Designing a minibinder against a Rhizobium phage tail assembly protein

The target is a phage tail assembly protein from Rhizobium, or possibly one domain of it, with the sequence: MTEVVRLTLSKPVTHNEIAYSDLTFREATVGDFMAGDQFKGEISQNVAVLSAISDVPIPAFKKICAADYRRILDATKDILGNA

The starting design is a 94-residue helical minibinder: SNAVDGVIISKEELRRKIDFIVGQLEYQAEEEGDKAALKVVQSLGKKLRDAVKQFKNMKEVTIKQFKDELKKFDYSKDEMKLLKMFMKEQLGDD

In silico complex, binder last:
Amino acid sequence: MTEVVRLTLSKPVTHNEIAYSDLTFREATVGDFMAGDQFKGEISQNVAVLSAISDVPIPAFKKICAADYRRILDATKDILGNA
Amino acid sequence: SNAVDGVIISKEELRRKIDFIVGQLEYQAEEEGDKAALKVVQSLGKKLRDAVKQFKNMKEVTIKQFKDELKKFDYSKDEMKLLKMFMKEQLGDD
Repeated sequence: MTEVVRLTLSKPVTHNEIAYSDLTFREATVGDFMAGDQFKGEISQNVAVLSAISDVPIPAFKKICAADYRRILDATKDILGNA
Repeated sequence: SNAVDGVIISKEELRRKIDFIVGQLEYQAEEEGDKAALKVVQSLGKKLRDAVKQFKNMKEVTIKQFKDELKKFDYSKDEMKLLKMFMKEQLGDD
């Protein structure tokens, strides 16, 4: 029914003293994609959507290393309806 | 509104919900160049985080307990607006 993607960052990030290491991504809704439409550029749009479905604030998400970001994209491909 | 007062939430989840709203509002204020809005968000964020810190030996708290800690701070008009939004959007408290 509801798919959830769980992923542990190889390099945890910290924002406002909150450590982000074990992330959980729920299935995206149309509303989540609309949140991404406010941004220009594919990466910024993807980060906005991923932020919304993981409850990781964008400033924290932006600190995630490129390797972990690619892991997140690969892992969430199906729940984002990869186009 | 006291409908969710008895609902239990872990401190970890409460901290993450706080950081999500604070982080999103900080990002928005910075993108808009709104320094006044940024200061309001940061001030409220500190109060929310300090309130959670008061539950030192507890892994979970009720929404009521969290609201009681929040009552110990003074809030500006703009902070109160954001606080009400946070309570409604993240904790379901109308």

The site on the target includes a stretch of strand and loop from H15 to Y20, a loop and the start of a helix from D55 to K62, and nearby residues such as F39, K40 and S51. The binder meets it mainly with its first helix, with some contacts from the second. All structures and binding effects described here are computed, and none has been checked by experiment. Each round makes a mutation in the running best and compares the two designs.

Round 1 tests D19L. Binder D19, in the first helix, hydrogen bonds to target H15, N16 and Y20 and rests against H15 and I18. The mutant is predicted to bind far more weakly, and no reliable arrangement of the complex emerges. Leucine is close to aspartate in size but its side chain cannot hydrogen bond, so it probably leaves the target's polar groups without a partner.

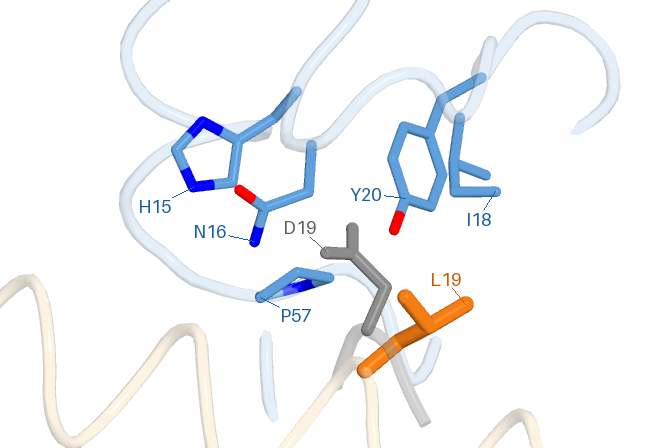
D19L near target H15, N16, I18 and Y20, with the old side chain in gray, the new one in orange and target residues in blue. In every panel, a dashed line is a polar contact in that particular model; some don't hold up in repeat predictions, and the text doesn't count them.

Round 2 makes Y27F, further along the same helix, where the tyrosine lies against target F39, I58, P59 and K62. The modelled interaction is essentially unchanged. Phenylalanine loses K62 but keeps the other contacts, and binder R16 picks up target I18. The ring, which suits this largely nonpolar patch, seems to matter more than the hydroxyl. The starting design remains the running best.

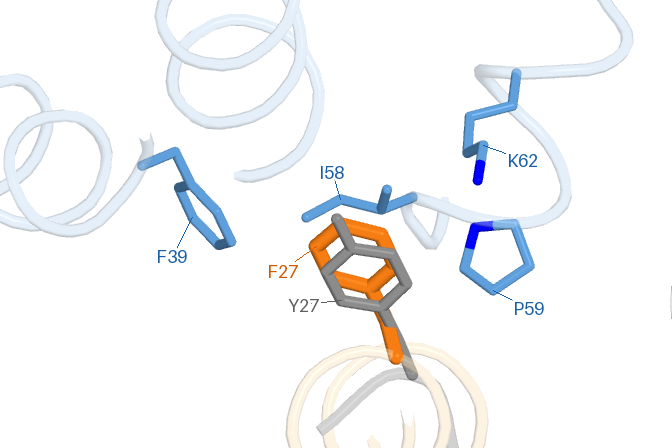
Y27F with target F39, I58, P59 and K62.

In round 3, K53M replaces a lysine in the second helix that forms a salt bridge with target E17. Predicted binding stays about the same, and the mutation is set aside. Methionine finds no lasting contact, while binder R16 again reaches target I18. The salt bridge may contribute little, as is common for charge pairs that water can reach.

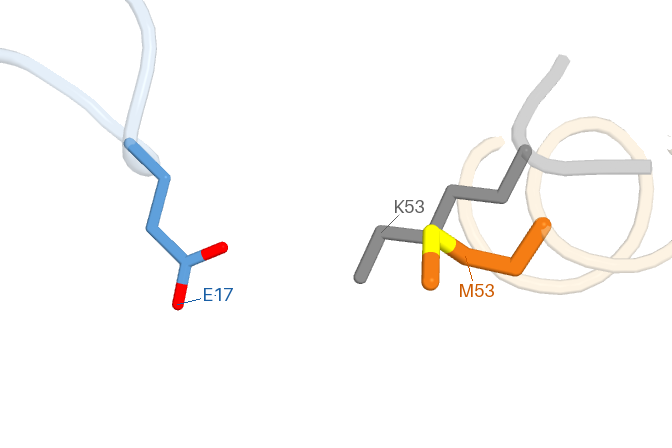
K53M beside target E17.

Round 4 tries D19W, at the aspartate bonded to target H15, N16 and Y20. The modelled interaction gets much weaker, and the binder cannot be placed with confidence. Tryptophan is probably too bulky here, and its ring NH is a poor substitute for a compact group with several polar partners.

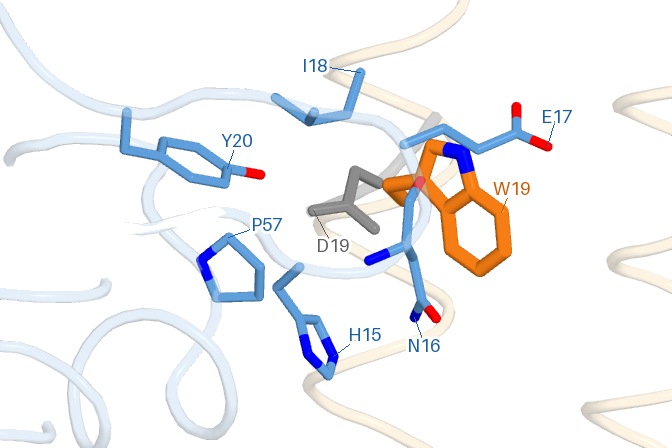
D19W among target H15, N16, E17, I18 and Y20.

Round 5 changes the same hydrogen-bonding aspartate with D19N. This mutation is predicted to boost binding, and it enters the running best. Asparagine keeps the bonds to target N16 and Y20, bonds to the backbone of H15, and still rests on H15 and I18. Binder R16 also gains contact with I18. An amide retains the shape of aspartate, carries no charge, and can donate hydrogen bonds as well as accept them. That combination plausibly fits this polar cluster in a way that leucine and tryptophan cannot.

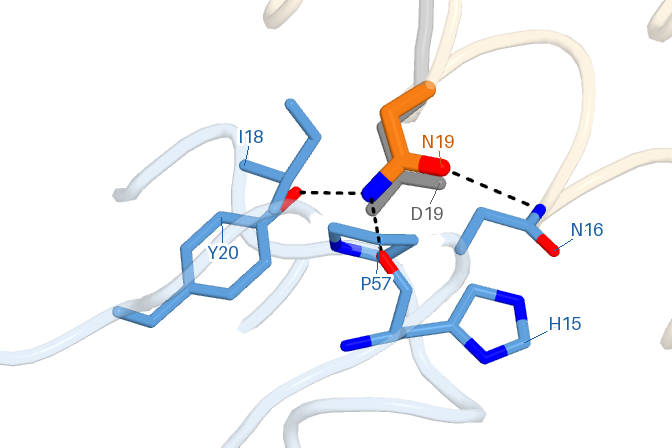
D19N with target H15, N16, I18 and Y20.

Round 6 introduces E31Y, late in the first helix, where the glutamate has no consistent contact with the target. The design is predicted to bind more tightly and becomes the running best. Tyrosine sets its ring against target F39 and hydrogen bonds to the backbone of K40. Elsewhere, binder Q24 gains a bond to target S51, while target H15 loses its packing with binder N19 and a bond to binder E26. The likely benefit is that an idle position now extends the interface.

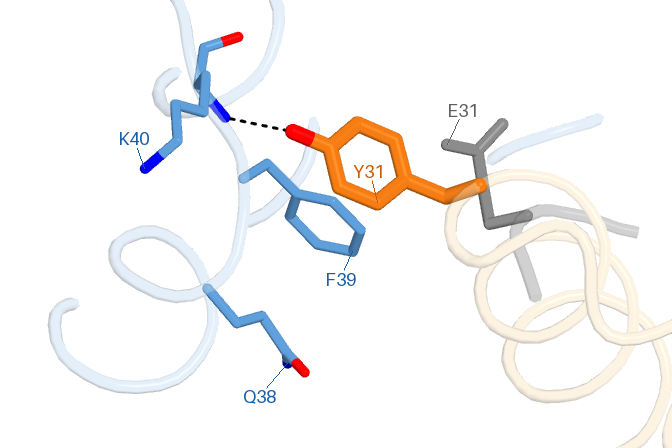
E31Y next to target Q38, F39 and K40.

In round 7, F20M replaces the ring that sits on target D55, V56 and P57. Predicted binding falls sharply. Methionine touches the same residues, and new contacts appear elsewhere, including a bond from binder Y27 to target S44. However, binder R16 lets go of target I18 and A19, and binder N19 loses its bond to the H15 backbone. A flat, rigid ring may seat the helix on this loop better than a flexible chain does.

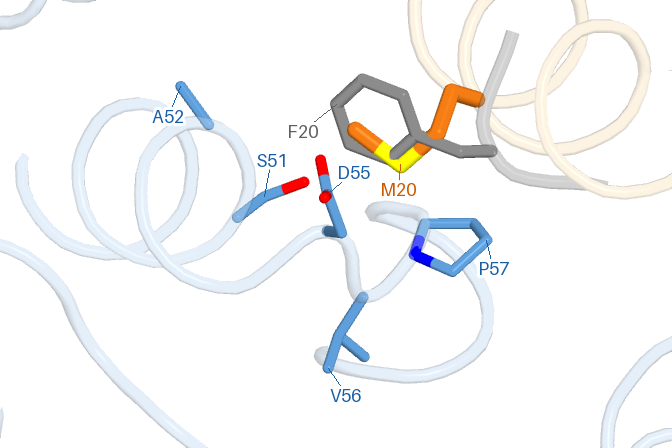
F20M against target D55, V56 and P57.

Round 8 tests R15F, at a binder arginine that leans on target I18. The mutation is predicted to diminish binding. Phenylalanine still touches I18, but binder N19 loses its hydrogen bond to target N16. The ring may disturb the neighboring polar cluster without adding useful packing.

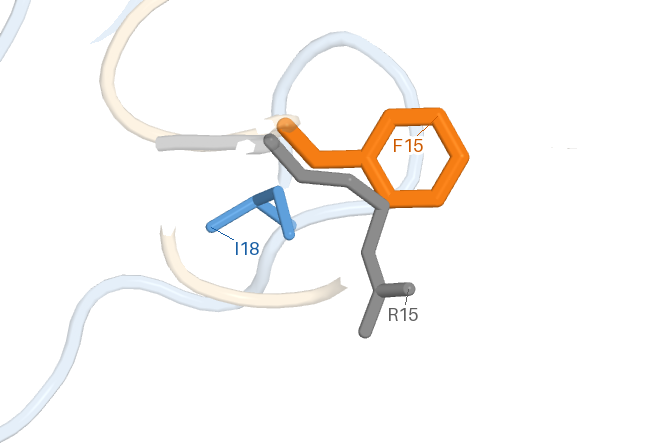
R15F beside target I18.

Round 9 makes Q28T in the first helix, where the glutamine at this stage hydrogen bonds to target Q38. The modelled interaction holds roughly steady, so Q28 stays. The shorter threonine only grazes Q38 and F39, suggesting that the bond is dispensable.

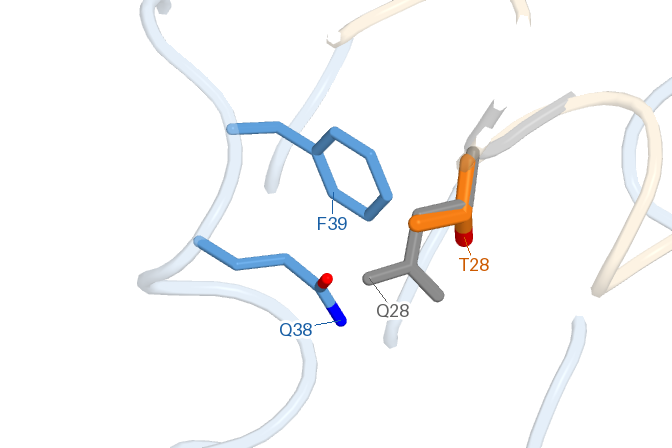
Q28T near target Q38 and F39.

Round 10 brings Q24N. The binder's glutamine hydrogen bonds to target S51 and the backbone of I58, and also lies against I58. The modelled interaction gets stronger, and N24 joins N19 and Y31 in the running best. Asparagine preserves these contacts and adds packing on target P57. With one methylene fewer, it probably holds the amide in a snugger fit and has less flexibility to lose on binding.

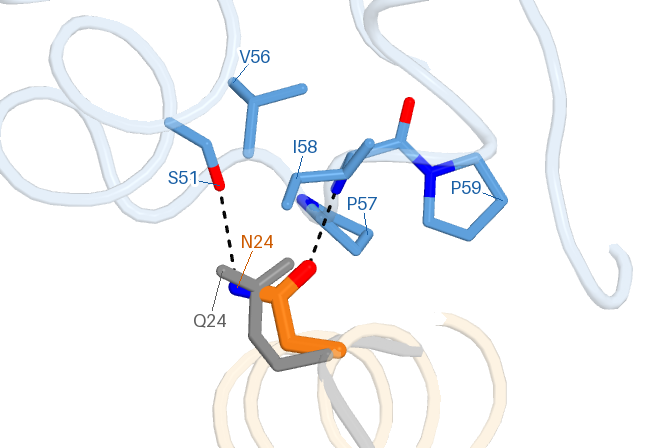
Q24N with target S51, P57 and I58.

In round 11, N24G removes the side chain that engages target S51, P57 and I58. The mutant is predicted to bind much more weakly, with no dependable binding geometry. Glycine offers neither the amide nor the packing, and it may also destabilize the helix.

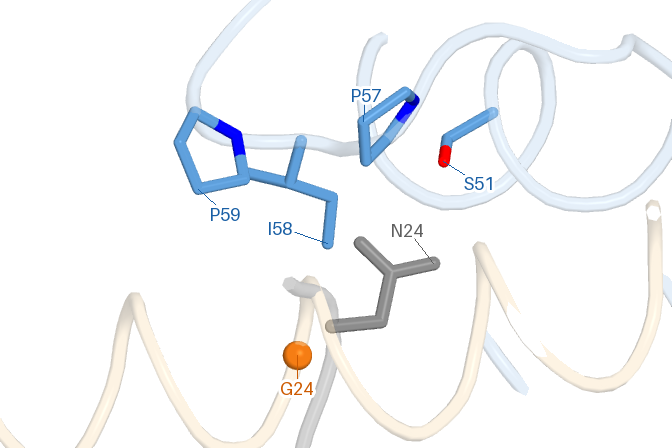
N24G facing target S51, P57 and I58.

Round 12 tries R16V. In the running best, this binder arginine lies along target I18 and hydrogen bonds to the backbone of A19. The mutation is predicted to diminish binding. Valine keeps the I18 contact but cannot make the bond, a likely cause of the decline.

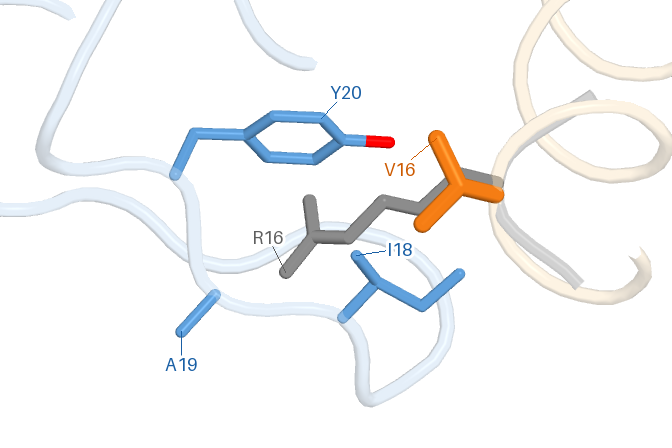
R16V with target I18, A19 and Y20.

Round 13 makes M87L in the binder's fourth helix, at a residue with no regular target contact. Predicted binding hardly changes, and M87 is kept. Leucine does not engage the target either, as might be expected of a conservative swap outside the interface.

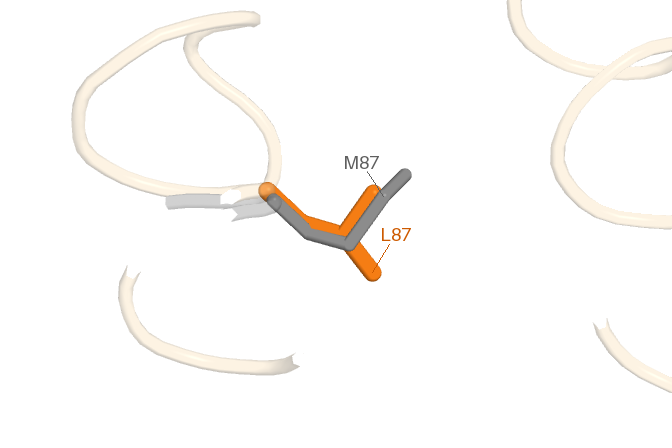
M87L, with no target residue close enough to be shown.

Round 14 tests Y31F, at the tyrosine that covers target F39 and bonds to the K40 backbone. The modelled interaction gets weaker. Phenylalanine retains the F39 contact but loses the bond. Because the side chains differ only by a hydroxyl, this points to a real contribution from that group, unlike the one at binder position 27.

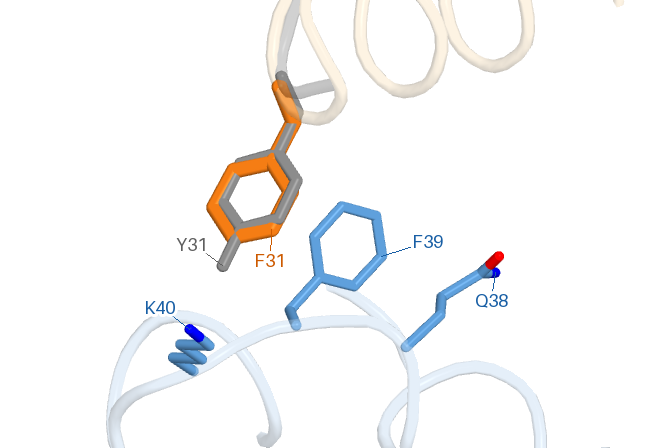
Y31F next to target Q38, F39 and K40.

In round 15, Y31E exchanges the same partner of target F39 and K40 for the original glutamate. The design is predicted to bind more weakly. Glutamate again makes no stable contact, which supports the value of tyrosine even with N24 in place.

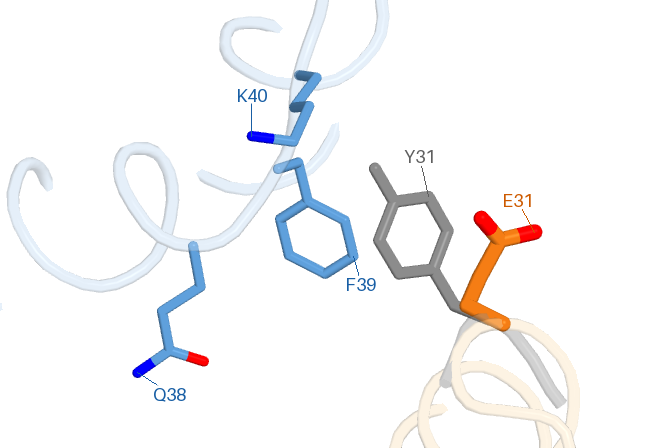
Y31E near target Q38, F39 and K40.

Round 16 applies R16M to the arginine that meets target I18 and the A19 backbone. Predicted binding declines. Methionine reaches both I18 and Y20 of the target but, like valine, lacks the backbone bond. Length and nonpolar contact apparently cannot replace arginine's charged, hydrogen-donating tip.

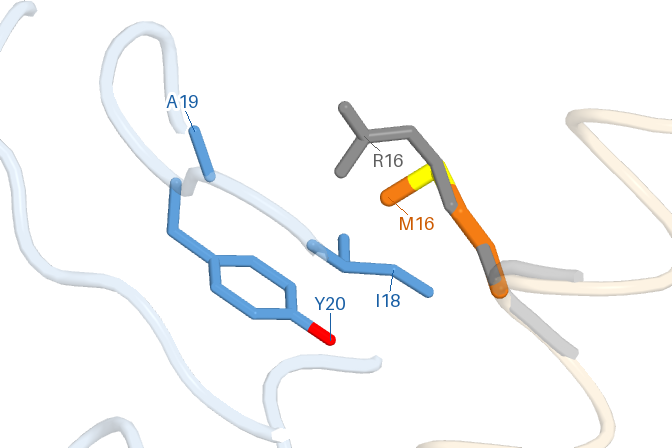
R16M alongside target I18, A19 and Y20.

Round 17 tests F20W, at the phenylalanine resting on target D55, V56 and P57. The design is predicted to bind about as tightly as before, so F20 stays. Tryptophan keeps those contacts, adds packing on target S51, and hydrogen bonds to S51 and the backbones of S51 and S54. Binder R16 also gains a salt bridge with target D55. The contacts do not explain why these additions bring no gain, but the contrast with methionine suggests a preference for an aromatic ring.

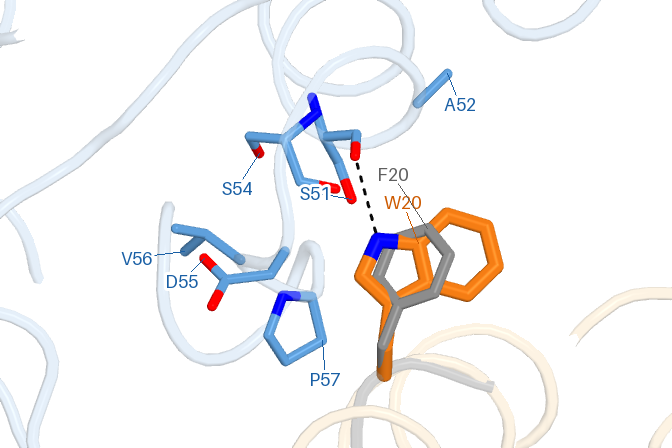
F20W with target S51, S54, D55, V56 and P57.

The best design overall carries D19N, Q24N and E31Y. It has a confidently modelled interface and is predicted to bind far more tightly than the starting design. Its sequence is: SNAVDGVIISKEELRRKINFIVGNLEYQAEYEGDKAALKVVQSLGKKLRDAVKQFKNMKEVTIKQFKDELKKFDYSKDEMKLLKMFMKEQLGDD

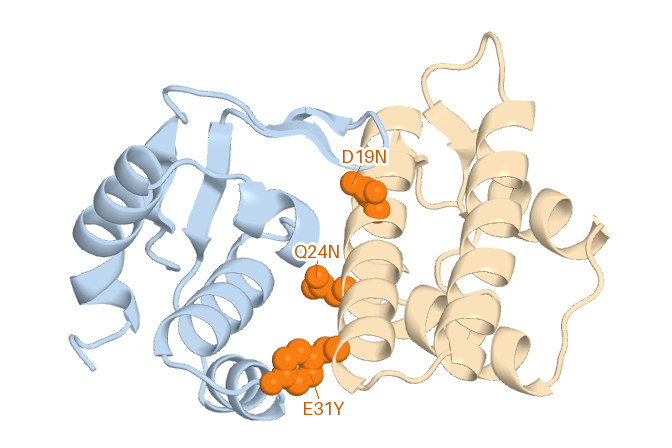
The final complex, with the target in pale blue, the binder in pale orange and the side chains that differ from the start as orange spheres.

Against this target, the predictions favor one helical face that combines compact amides with aromatic rings. Binder positions 19 and 24 do best with asparagine, the first bonding to target H15, N16 and Y20, the second to S51 and the I58 backbone. Position 20 favors phenylalanine or tryptophan over the target's D55 to P57 loop, and position 27 accepts tyrosine or phenylalanine against F39 and I58. Position 31 prefers tyrosine, with a ring for target F39 and a hydroxyl for the K40 backbone. Position 16 favors arginine, which reaches the target's A19 backbone. Binder positions 28, 53 and 87 tolerate the substitutions tried.

The largest predicted losses come from leucine or tryptophan at binder position 19, methionine at 20 and glycine at 24. The models also discourage phenylalanine at 15, valine or methionine at 16, and phenylalanine or glutamate at 31. Where a side chain hydrogen bonds to this target's backbone, nonpolar contact alone is predicted to be a poor exchange.